Side-chain choices for a nanobody against a bacterial DUF6915 protein

The site on this bacterial DUF6915 domain-containing protein poses a problem of mixed chemistry. Hydrophobic side chains and proline rings lie among glutamates and a lysine, spread over helices and a connecting loop. A binder has to cover the nonpolar surface while leaving each charged group either a partner or access to water.

Target sequence: MKFEEHCQESIELFGAPWPEVHKWLDEFAGQEPYGMRHRHLRHHEEGIAEAGRLFGKDAEAVARQHILSDLKLEGWTESDPFPKNSEHYRKIGLW

Starting nanobody sequence: QWQLVESGGGLVQAGGSLRLSCTASGFTLGDYDVAWYRQTAGNEREWVAFIMDGGFTDYAKSVKGRFTISRDNAKNTVYLQMNSLKPEDTAVYYCATFPWGDDRPAIFWYWGQGTPVTVSS

Folding the sequences together gives this model.
């Protein structure tokens, strides 16, 4: 999803745009060497926990929703495992 | 050094208007997203309005249609035009920027000192 769309979703669900969370999660999007695999760096449970440490406890729900929305656009469903960390992404091989 | 300074707050009767200003020094504010927050005594800061560096704007439900955020890059300033003010708009208003850029590892909001607004009934 685009940055604007994530902010709009956060306004609807959490009452604020939370741009700091969305920009942090997507910091490496389109950058070498990450390209399309930038999600492996932060889009996982360890990234959610780090967002909470950086931006406050309420940021964890925002980060989780951002990651879920991105995963669902790529075909993730509730029958798929939620990514735990970068190594887990490599093991499951799907995203 | 980066600074944000809010101004334009004051006492106004319900139904009145105020324009708040947020002026930056030490950096080009137009390169960054800017938000207005407000805080009442004993509560956490509440998001009010947002303007992105690309011009996208949005508002908290409680102020949409009454408040307008805008930018004047020549003055390095962001404004909050507040119309049809209500007593529940009484708060200290803060502008904040999230300086995301290639030369900054900034993951924190930079905040102004705040400008108090009181709306009397």
């Amino acid at each position: 999803m685009k940055f604007e769309e994530h902010c709009q979703e956060s306004i609807e669900l959490f009452g604020a745009p939370w741009p700091e969370v969305h920009k942090w999660l997507d910091e490496f999007a389109g950058q070498e060497p990450y390209g399309m695999r930038h999600r492996h760096l932060r889009h996982h449970e360890e990234g959610i926990a780090e967002a909470g440490r950086l931006f406050g406890k309420d940021a964890e729900a925002v980060a989780r929703q951002h990651i879920l929305s991105d995963l669902k656009l790529e075909g993730w469903t509730e029958s798929d495992p939620f990514p735990k960390n970068s190594e887990h992404y490599r093991k499951i091989g799907l995203w | 050094q980066w600074q944000l300074v809010e101004s334009g707050g004051g006492l106004v009767q319900a139904g009145g208007s105020l324009r708040l200003s947020c002026t930056a020094s030490g950096f080009t504010l137009g390169d960054y997203d800017v938000a207005w927050y407000r805080q009442t005594a004993g509560n956490e800061r509440e998001w009010v309005a947002f303007i992105m560096d690309g011009g996208f704007t949005d508002y908290a439900k409680s102020v949409k249609g009454r408040f307008t955020i805008s930018r004047d890059n020549a003055k390095n300033t962001v404004y909050l035009q507040m119309n049809s003010l209500k007593p529940e708009d009484t708060a200290v208003y803060y502008c904040a920027t999230f300086p995301w850029g290639d030369d900054r590892p900034a993951i924190f909001w930079y905040w102004g000192q705040g400008t108090p607004v009181t709306v009397s009934s």

Numbering runs sequentially along each chain and follows no antibody scheme. Structures and outcomes alike are computed rather than measured, with each effect resting on an assessment of the predicted interface.

In the starting design, binder Asp33 in CDR1 forms a salt bridge with target Lys23, and binder Trp47 in the framework lies against target Ile11, Ala16 and Pro17. CDR2 and CDR3 supply the remaining packing. Every replacement is made in the binder, and each variant is compared with its parent, the best design up to that point. Only replacements from an improved variant are carried forward.

1. F56N+W109H replaces two aromatics: Phe56 in CDR2 rests on target Glu4 and Gln8, while Trp109 in CDR3 covers target Pro19 and Glu20 and hydrogen-bonds to the latter. Predicted affinity goes down. The variant cannot be placed reliably on the target. Smaller, more polar side chains probably give up packing, but the two effects cannot be separated.

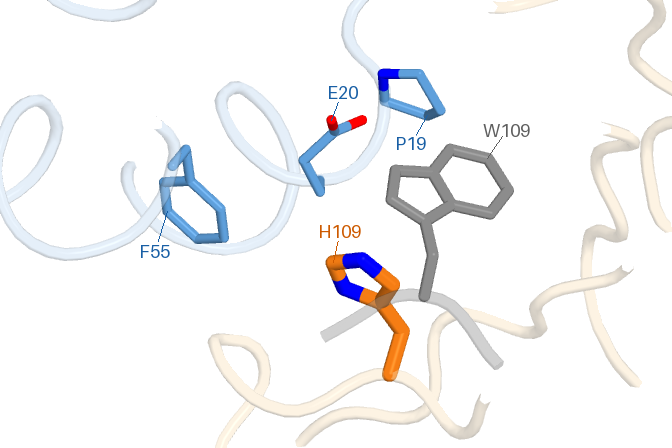
W109H beside target Pro19, Glu20 and Phe55, with the old side chain gray, the new one orange and target residues blue. Here and below, any dashes link polar atoms that lie close in one sampled model; the discussion ignores those that don't recur across predictions.

2. W100P puts proline in CDR3, where Trp100 touches target Lys23, Trp24 and Glu27. Computed binding shows essentially no change, and the parent stays. Pro100 makes no lasting contact, but binder Phe98 gains target Pro19, and binder Ile107 trades target Phe55 for Lys23 and Trp24. The neighbors seem to compensate for the missing indole.

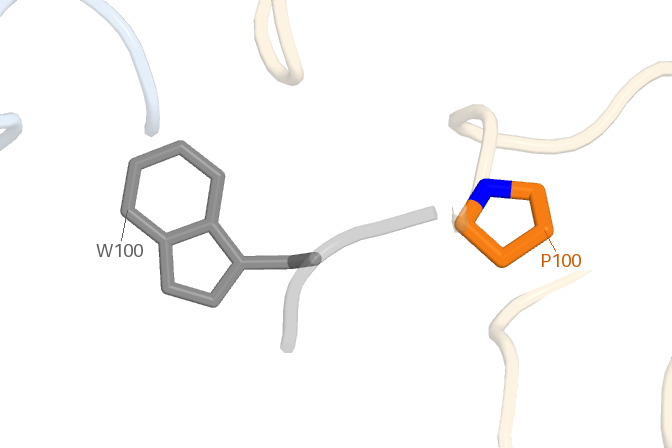
W100P, with the old binder laid onto the new pose and no target residue near enough to draw.

3. F98Y adds a hydroxyl to Phe98 in CDR3, which lies against target Glu20 and Lys23. Expected affinity is diminished relative to the parent. No dependable pose emerges to explain this; the longer side chain may crowd the site or bury a polar group without a partner.

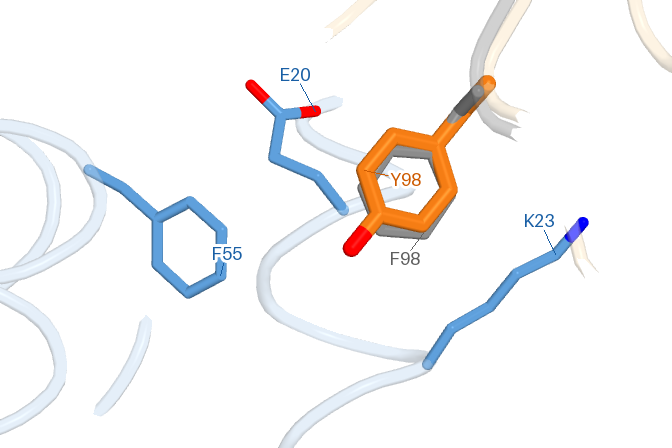
F98Y with target Glu20, Lys23 and Phe55.

4. I107P replaces the CDR3 isoleucine that meets target Leu54 and Phe55. Modelled affinity moves down, and the binding geometry becomes uncertain. Proline has less reach and restricts the backbone, which may be costly in the way this particular parent sits on the target.

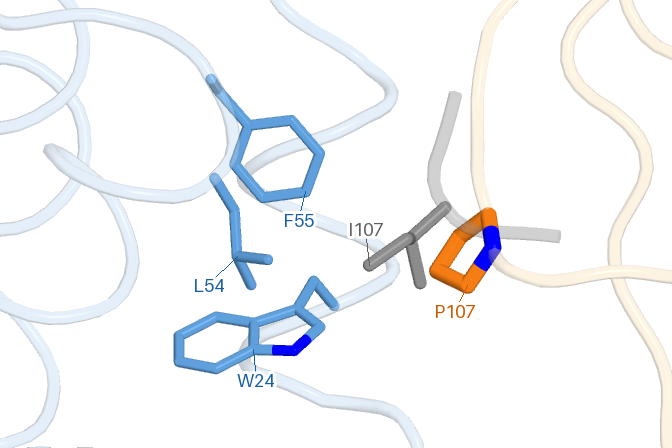
I107P near target Trp24, Leu54 and Phe55.

5. F56Y+F98G adds a hydroxyl to the ring on target Glu4 and Gln8 and removes the ring on target Glu20 and Lys23. The predicted change in binding is a decrease. Neither new residue has trustworthy contacts. Glycine could leave a gap and loosen CDR3, although the tyrosine may also contribute.

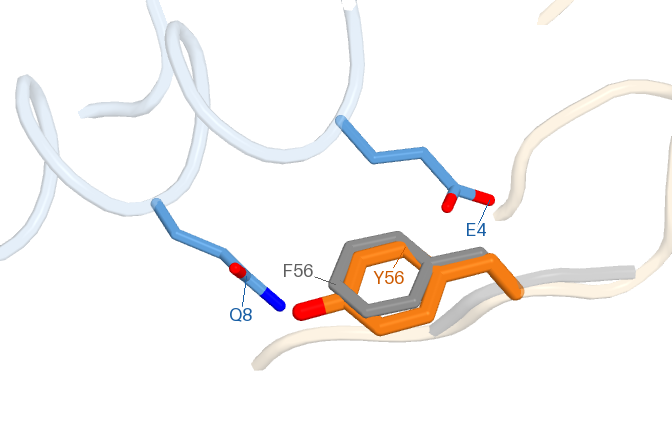
F56Y with target Glu4 and Gln8, the variant laid onto the parent's pose.

6. W100F+W109Y shrinks two CDR3 tryptophans, the first touching target Lys23, Trp24 and Glu27, the second target Pro19 and Glu20. Computed affinity falls below the parent's, with no well-defined complex. Since position 100 tolerates proline, position 109 is the likelier cause.

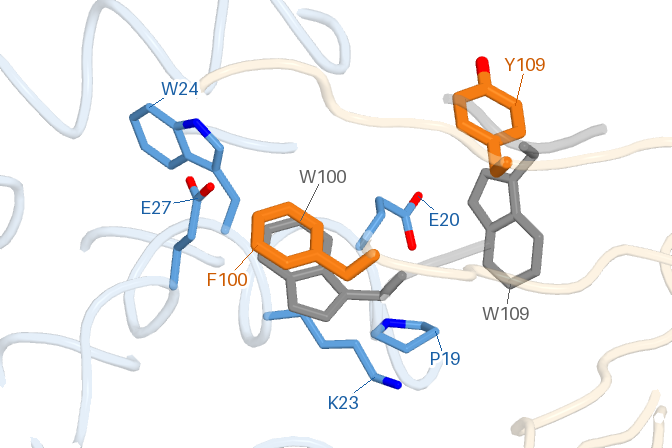
W100F+W109Y among target Pro19, Glu20, Lys23, Trp24 and Glu27.

7. W109Y alone exchanges the indole that covers target Pro19 and hydrogen-bonds to target Glu20 for a phenol. Predicted affinity is down, and the pose is unreliable. Tyrosine is also aromatic and can donate a hydrogen bond, so the indole's breadth or the placement of its donor probably matters.

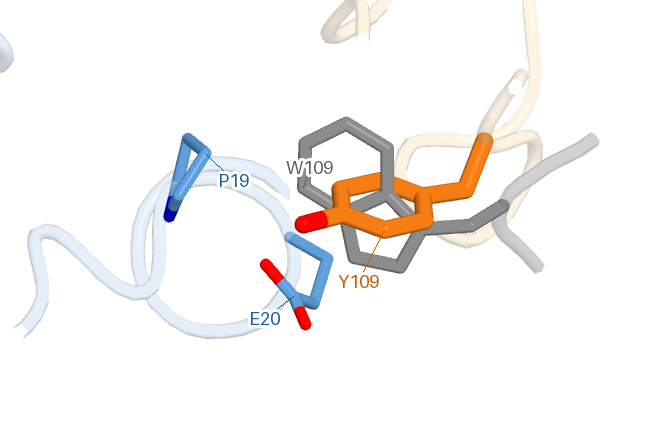
W109Y next to target Pro19 and Glu20.

8. W109E puts a carboxylate in place of the same tryptophan over target Pro19 and Glu20. Modelled binding decreases. The new contacts cannot be established, but glutamate lacks both the ring face and the donor, and would be expected to repel target Glu20.

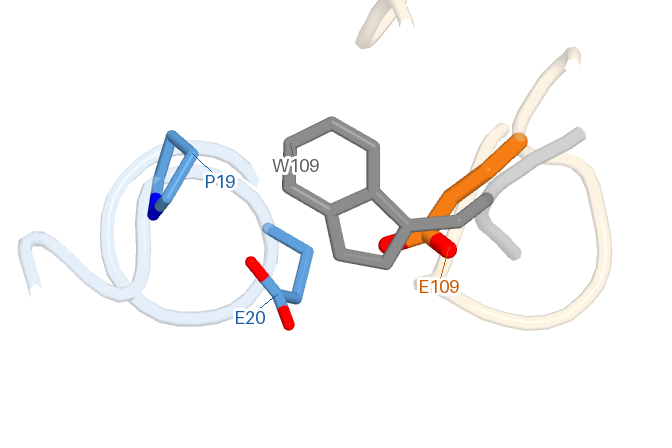
W109E next to target Pro19 and Glu20.

9. F50P replaces Phe50 in CDR2, whose ring sits against target Pro17 and Pro19. Expected affinity is lower than the parent's, and no convincing arrangement is found. Aromatic faces pair well with proline rings, so the replacement probably loses useful packing; it may also distort the binder's strand.

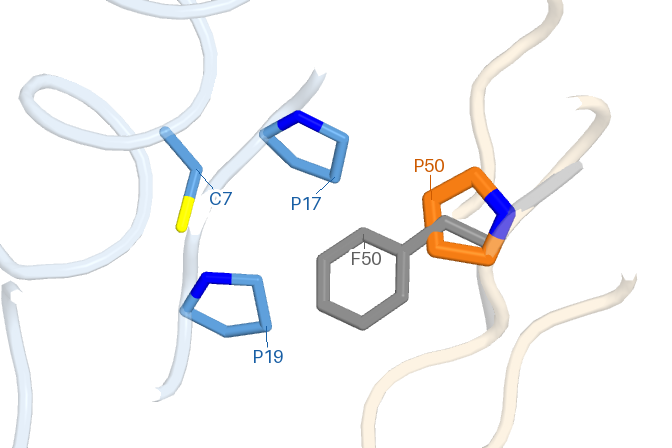
F50P with target Cys7, Pro17 and Pro19, the variant laid onto the parent's pose.

10. F98L swaps the ring against target Glu20 and Lys23 for a branched aliphatic side chain. Predicted affinity goes up, and this variant becomes the parent. Leu98 keeps both contacts and adds target Pro19. Its compact shape plausibly fits better between the proline ring and the hydrocarbon stems of the two charged residues.

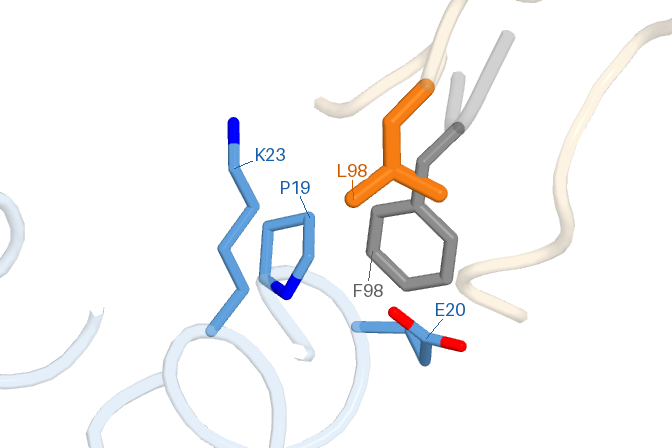
F98L with target Pro19, Glu20 and Lys23.

11. D33W+I107E replaces Asp33, the salt-bridge partner of target Lys23, and Ile107, which in this parent leans on target Trp24. Computed binding shows a large decrease, and the nanobody has no settled placement. Losing a charge pair, adding bulk and bringing a carboxylate toward nonpolar surface could all contribute.

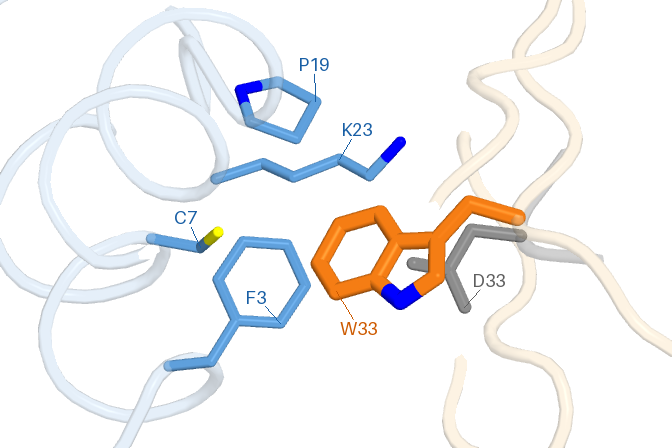
D33W with target Phe3, Cys7, Pro19 and Lys23.

12. F56N+W109Y changes the phenylalanine on target Glu4 and Gln8 together with the tryptophan on target Pro19 and Glu20. Modelled affinity is greatly diminished relative to the parent. No contacts can be assigned with confidence. The earlier result for W109Y suggests that it accounts for some of the loss, leaving the effect of Asn56 unknown.

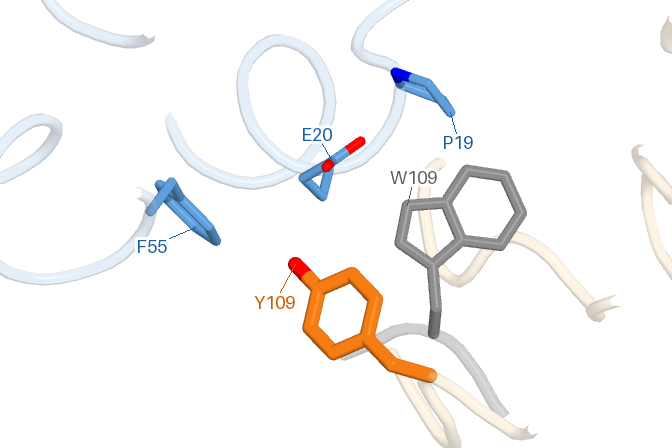
W109Y with target Pro19, Glu20 and Phe55, the variant laid onto the parent's pose.

13. F56W enlarges the CDR2 ring that rests on target Glu4 and Gln8. Expected affinity is up, so Trp56 joins Leu98 in the parent. The indole keeps both contacts and adds a hydrogen bond to target Glu4, while binder Phe50 loses a contact with target Cys7. A broader face against the helix, perhaps helped by the new bond, is the likely benefit.

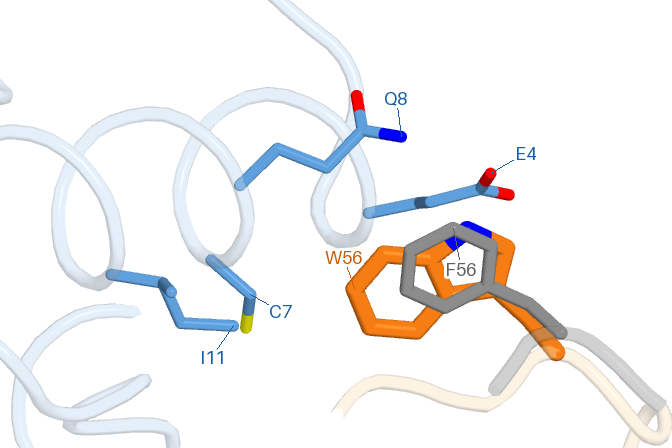
F56W alongside target Glu4, Cys7, Gln8 and Ile11.

14. W109Y is now made in the parent carrying Leu98 and Trp56, where Trp109 still covers target Pro19 and Glu20 and keeps its hydrogen bond. The predicted change in binding is a large decrease, with no credible pose. The gains elsewhere apparently do not relieve the dependence on this indole.

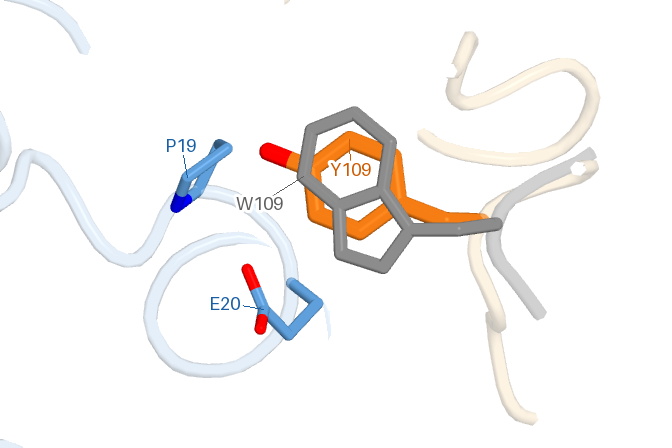
W109Y with target Pro19 and Glu20.

15. L98M+A106K alters two CDR3 residues: Leu98 contacts target Pro19, Glu20 and Lys23, and Ala106 only grazes target Glu20, Lys23 and Phe55. Computed affinity is reduced from the parent's. Met98 keeps leucine's partners and Lys106 finds no consistent one, so the contacts explain little. Methionine's flexibility or a positive charge near target Lys23 could be responsible.

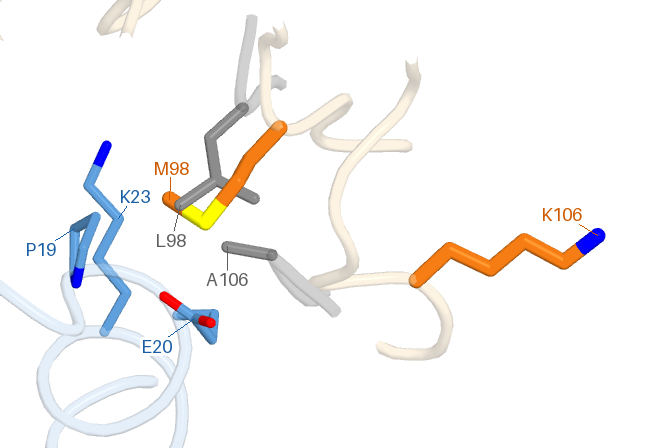
L98M+A106K with target Pro19, Glu20 and Lys23.

16. D58A+W100P replaces Asp58 in CDR2, which lies against target Ile11, and Trp100, which now only brushes target Lys23. Modelled affinity moves up, and both replacements pass into the parent. Ala58 touches target Ile11 lightly, and Pro100 has no regular partner. Binder Ile107 gains target Lys23, binder Met52 loses target Cys7, and binder Trp56 loses its hydrogen bond to target Glu4. Removing a charge beside isoleucine may lower the cost of shedding water, but neither replacement is tested alone in this parent.

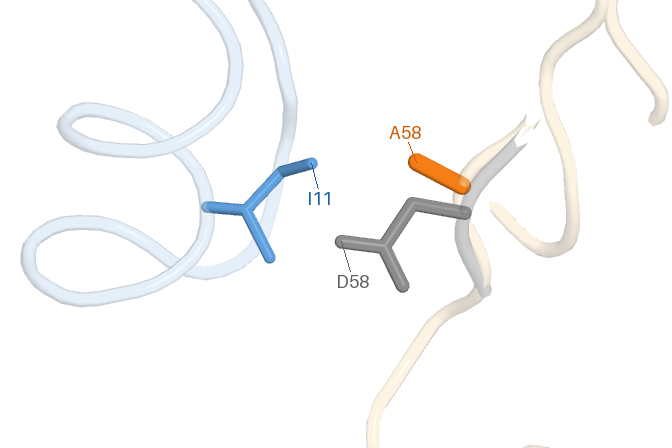
D58A beside target Ile11.

17. M52I introduces a branched side chain in CDR2, where Met52 reaches target Phe3 and Glu4. Predicted binding is about unchanged, and the parent keeps methionine. Ile52 retains only the Glu4 contact, suggesting that packing against target Phe3 from this position contributes little.

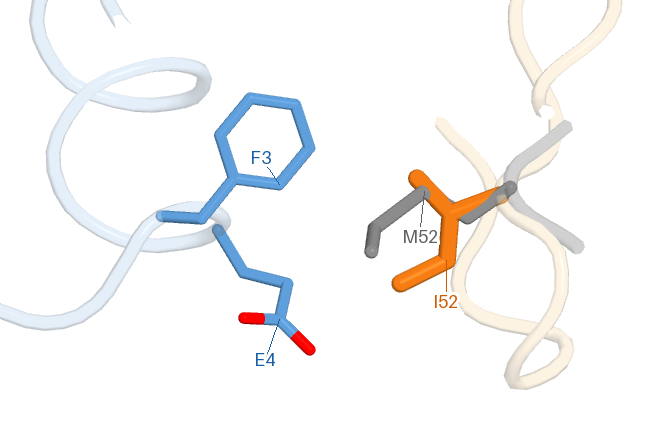
M52I with target Phe3 and Glu4.

18. M52T+I107P replaces Met52, on target Phe3 and Glu4, and Ile107, now on target Lys23, Trp24 and Phe55. Expected affinity improves over the parent, and both replacements are kept. Thr52 just skims target Phe3, and Pro107 holds only target Trp24. However, binder Pro105 gives up target Glu27 and gains a backbone hydrogen bond to target Trp24, while binder Ala106 settles against target Trp24 and Leu54. Proline may favor a loop shape that brings these neighbors into contact. Because I107P alone lowers predicted affinity in the starting design, its effect seems to depend on Thr52 or the intervening replacements, or else to be outweighed by that of Thr52.

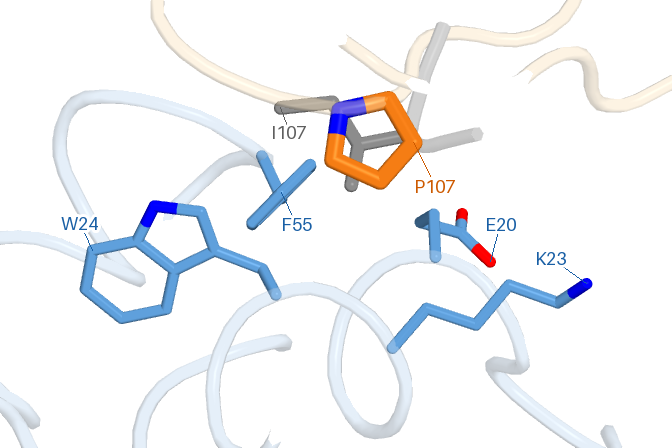
I107P with target Glu20, Lys23, Trp24 and Phe55.

The best design overall is variant 18, which carries M52T+F56W+D58A+F98L+W100P+I107P. It is predicted to bind far better than the starting design, and its interface is modelled with confidence.

Final sequence: QWQLVESGGGLVQAGGSLRLSCTASGFTLGDYDVAWYRQTAGNEREWVAFITDGGWTAYAKSVKGRFTISRDNAKNTVYLQMNSLKPEDTAVYYCATLPPGDDRPAPFWYWGQGTPVTVSS

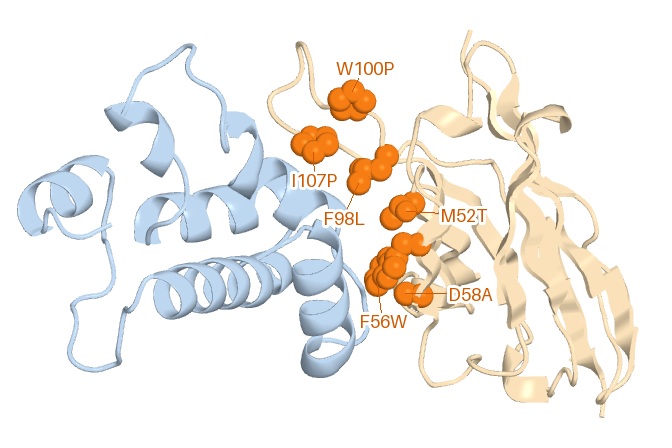
The whole final complex, with the target pale blue, the binder pale orange and the side chains that differ from the start as orange spheres.

For this target, the predictions favor aromatic cover over the proline-containing stretch and the first helix. The clearest preference is for binder Trp109, which lies over target Pro19 and hydrogen-bonds to target Glu20. Binder Phe50 meets target Phe3, Pro17 and Pro19, and a broad Trp56 spans target Glu4, Cys7 and Gln8. At binder position 98, leucine is the best fit tried against target Pro19, Glu20 and Lys23. Binder Trp47 on the target loop and the salt bridge from binder Asp33 to target Lys23 both persist, although the first is never varied and the second never alone.

Around target Trp24, Leu54 and Phe55, the predictions favor a nonpolar CDR3 segment, here Pro105, Ala106, Pro107 and Phe108, that also offers a backbone hydrogen bond. Binder positions 52, 58 and 100 can manage with small, uncharged residues. The choices to avoid are tyrosine or glutamate at 109, tyrosine at 98 and proline at 50. Charges at 106 and 107 are also suspect, though seen only in paired replacements, and proline at 107 is favored only in the company of the other final replacements.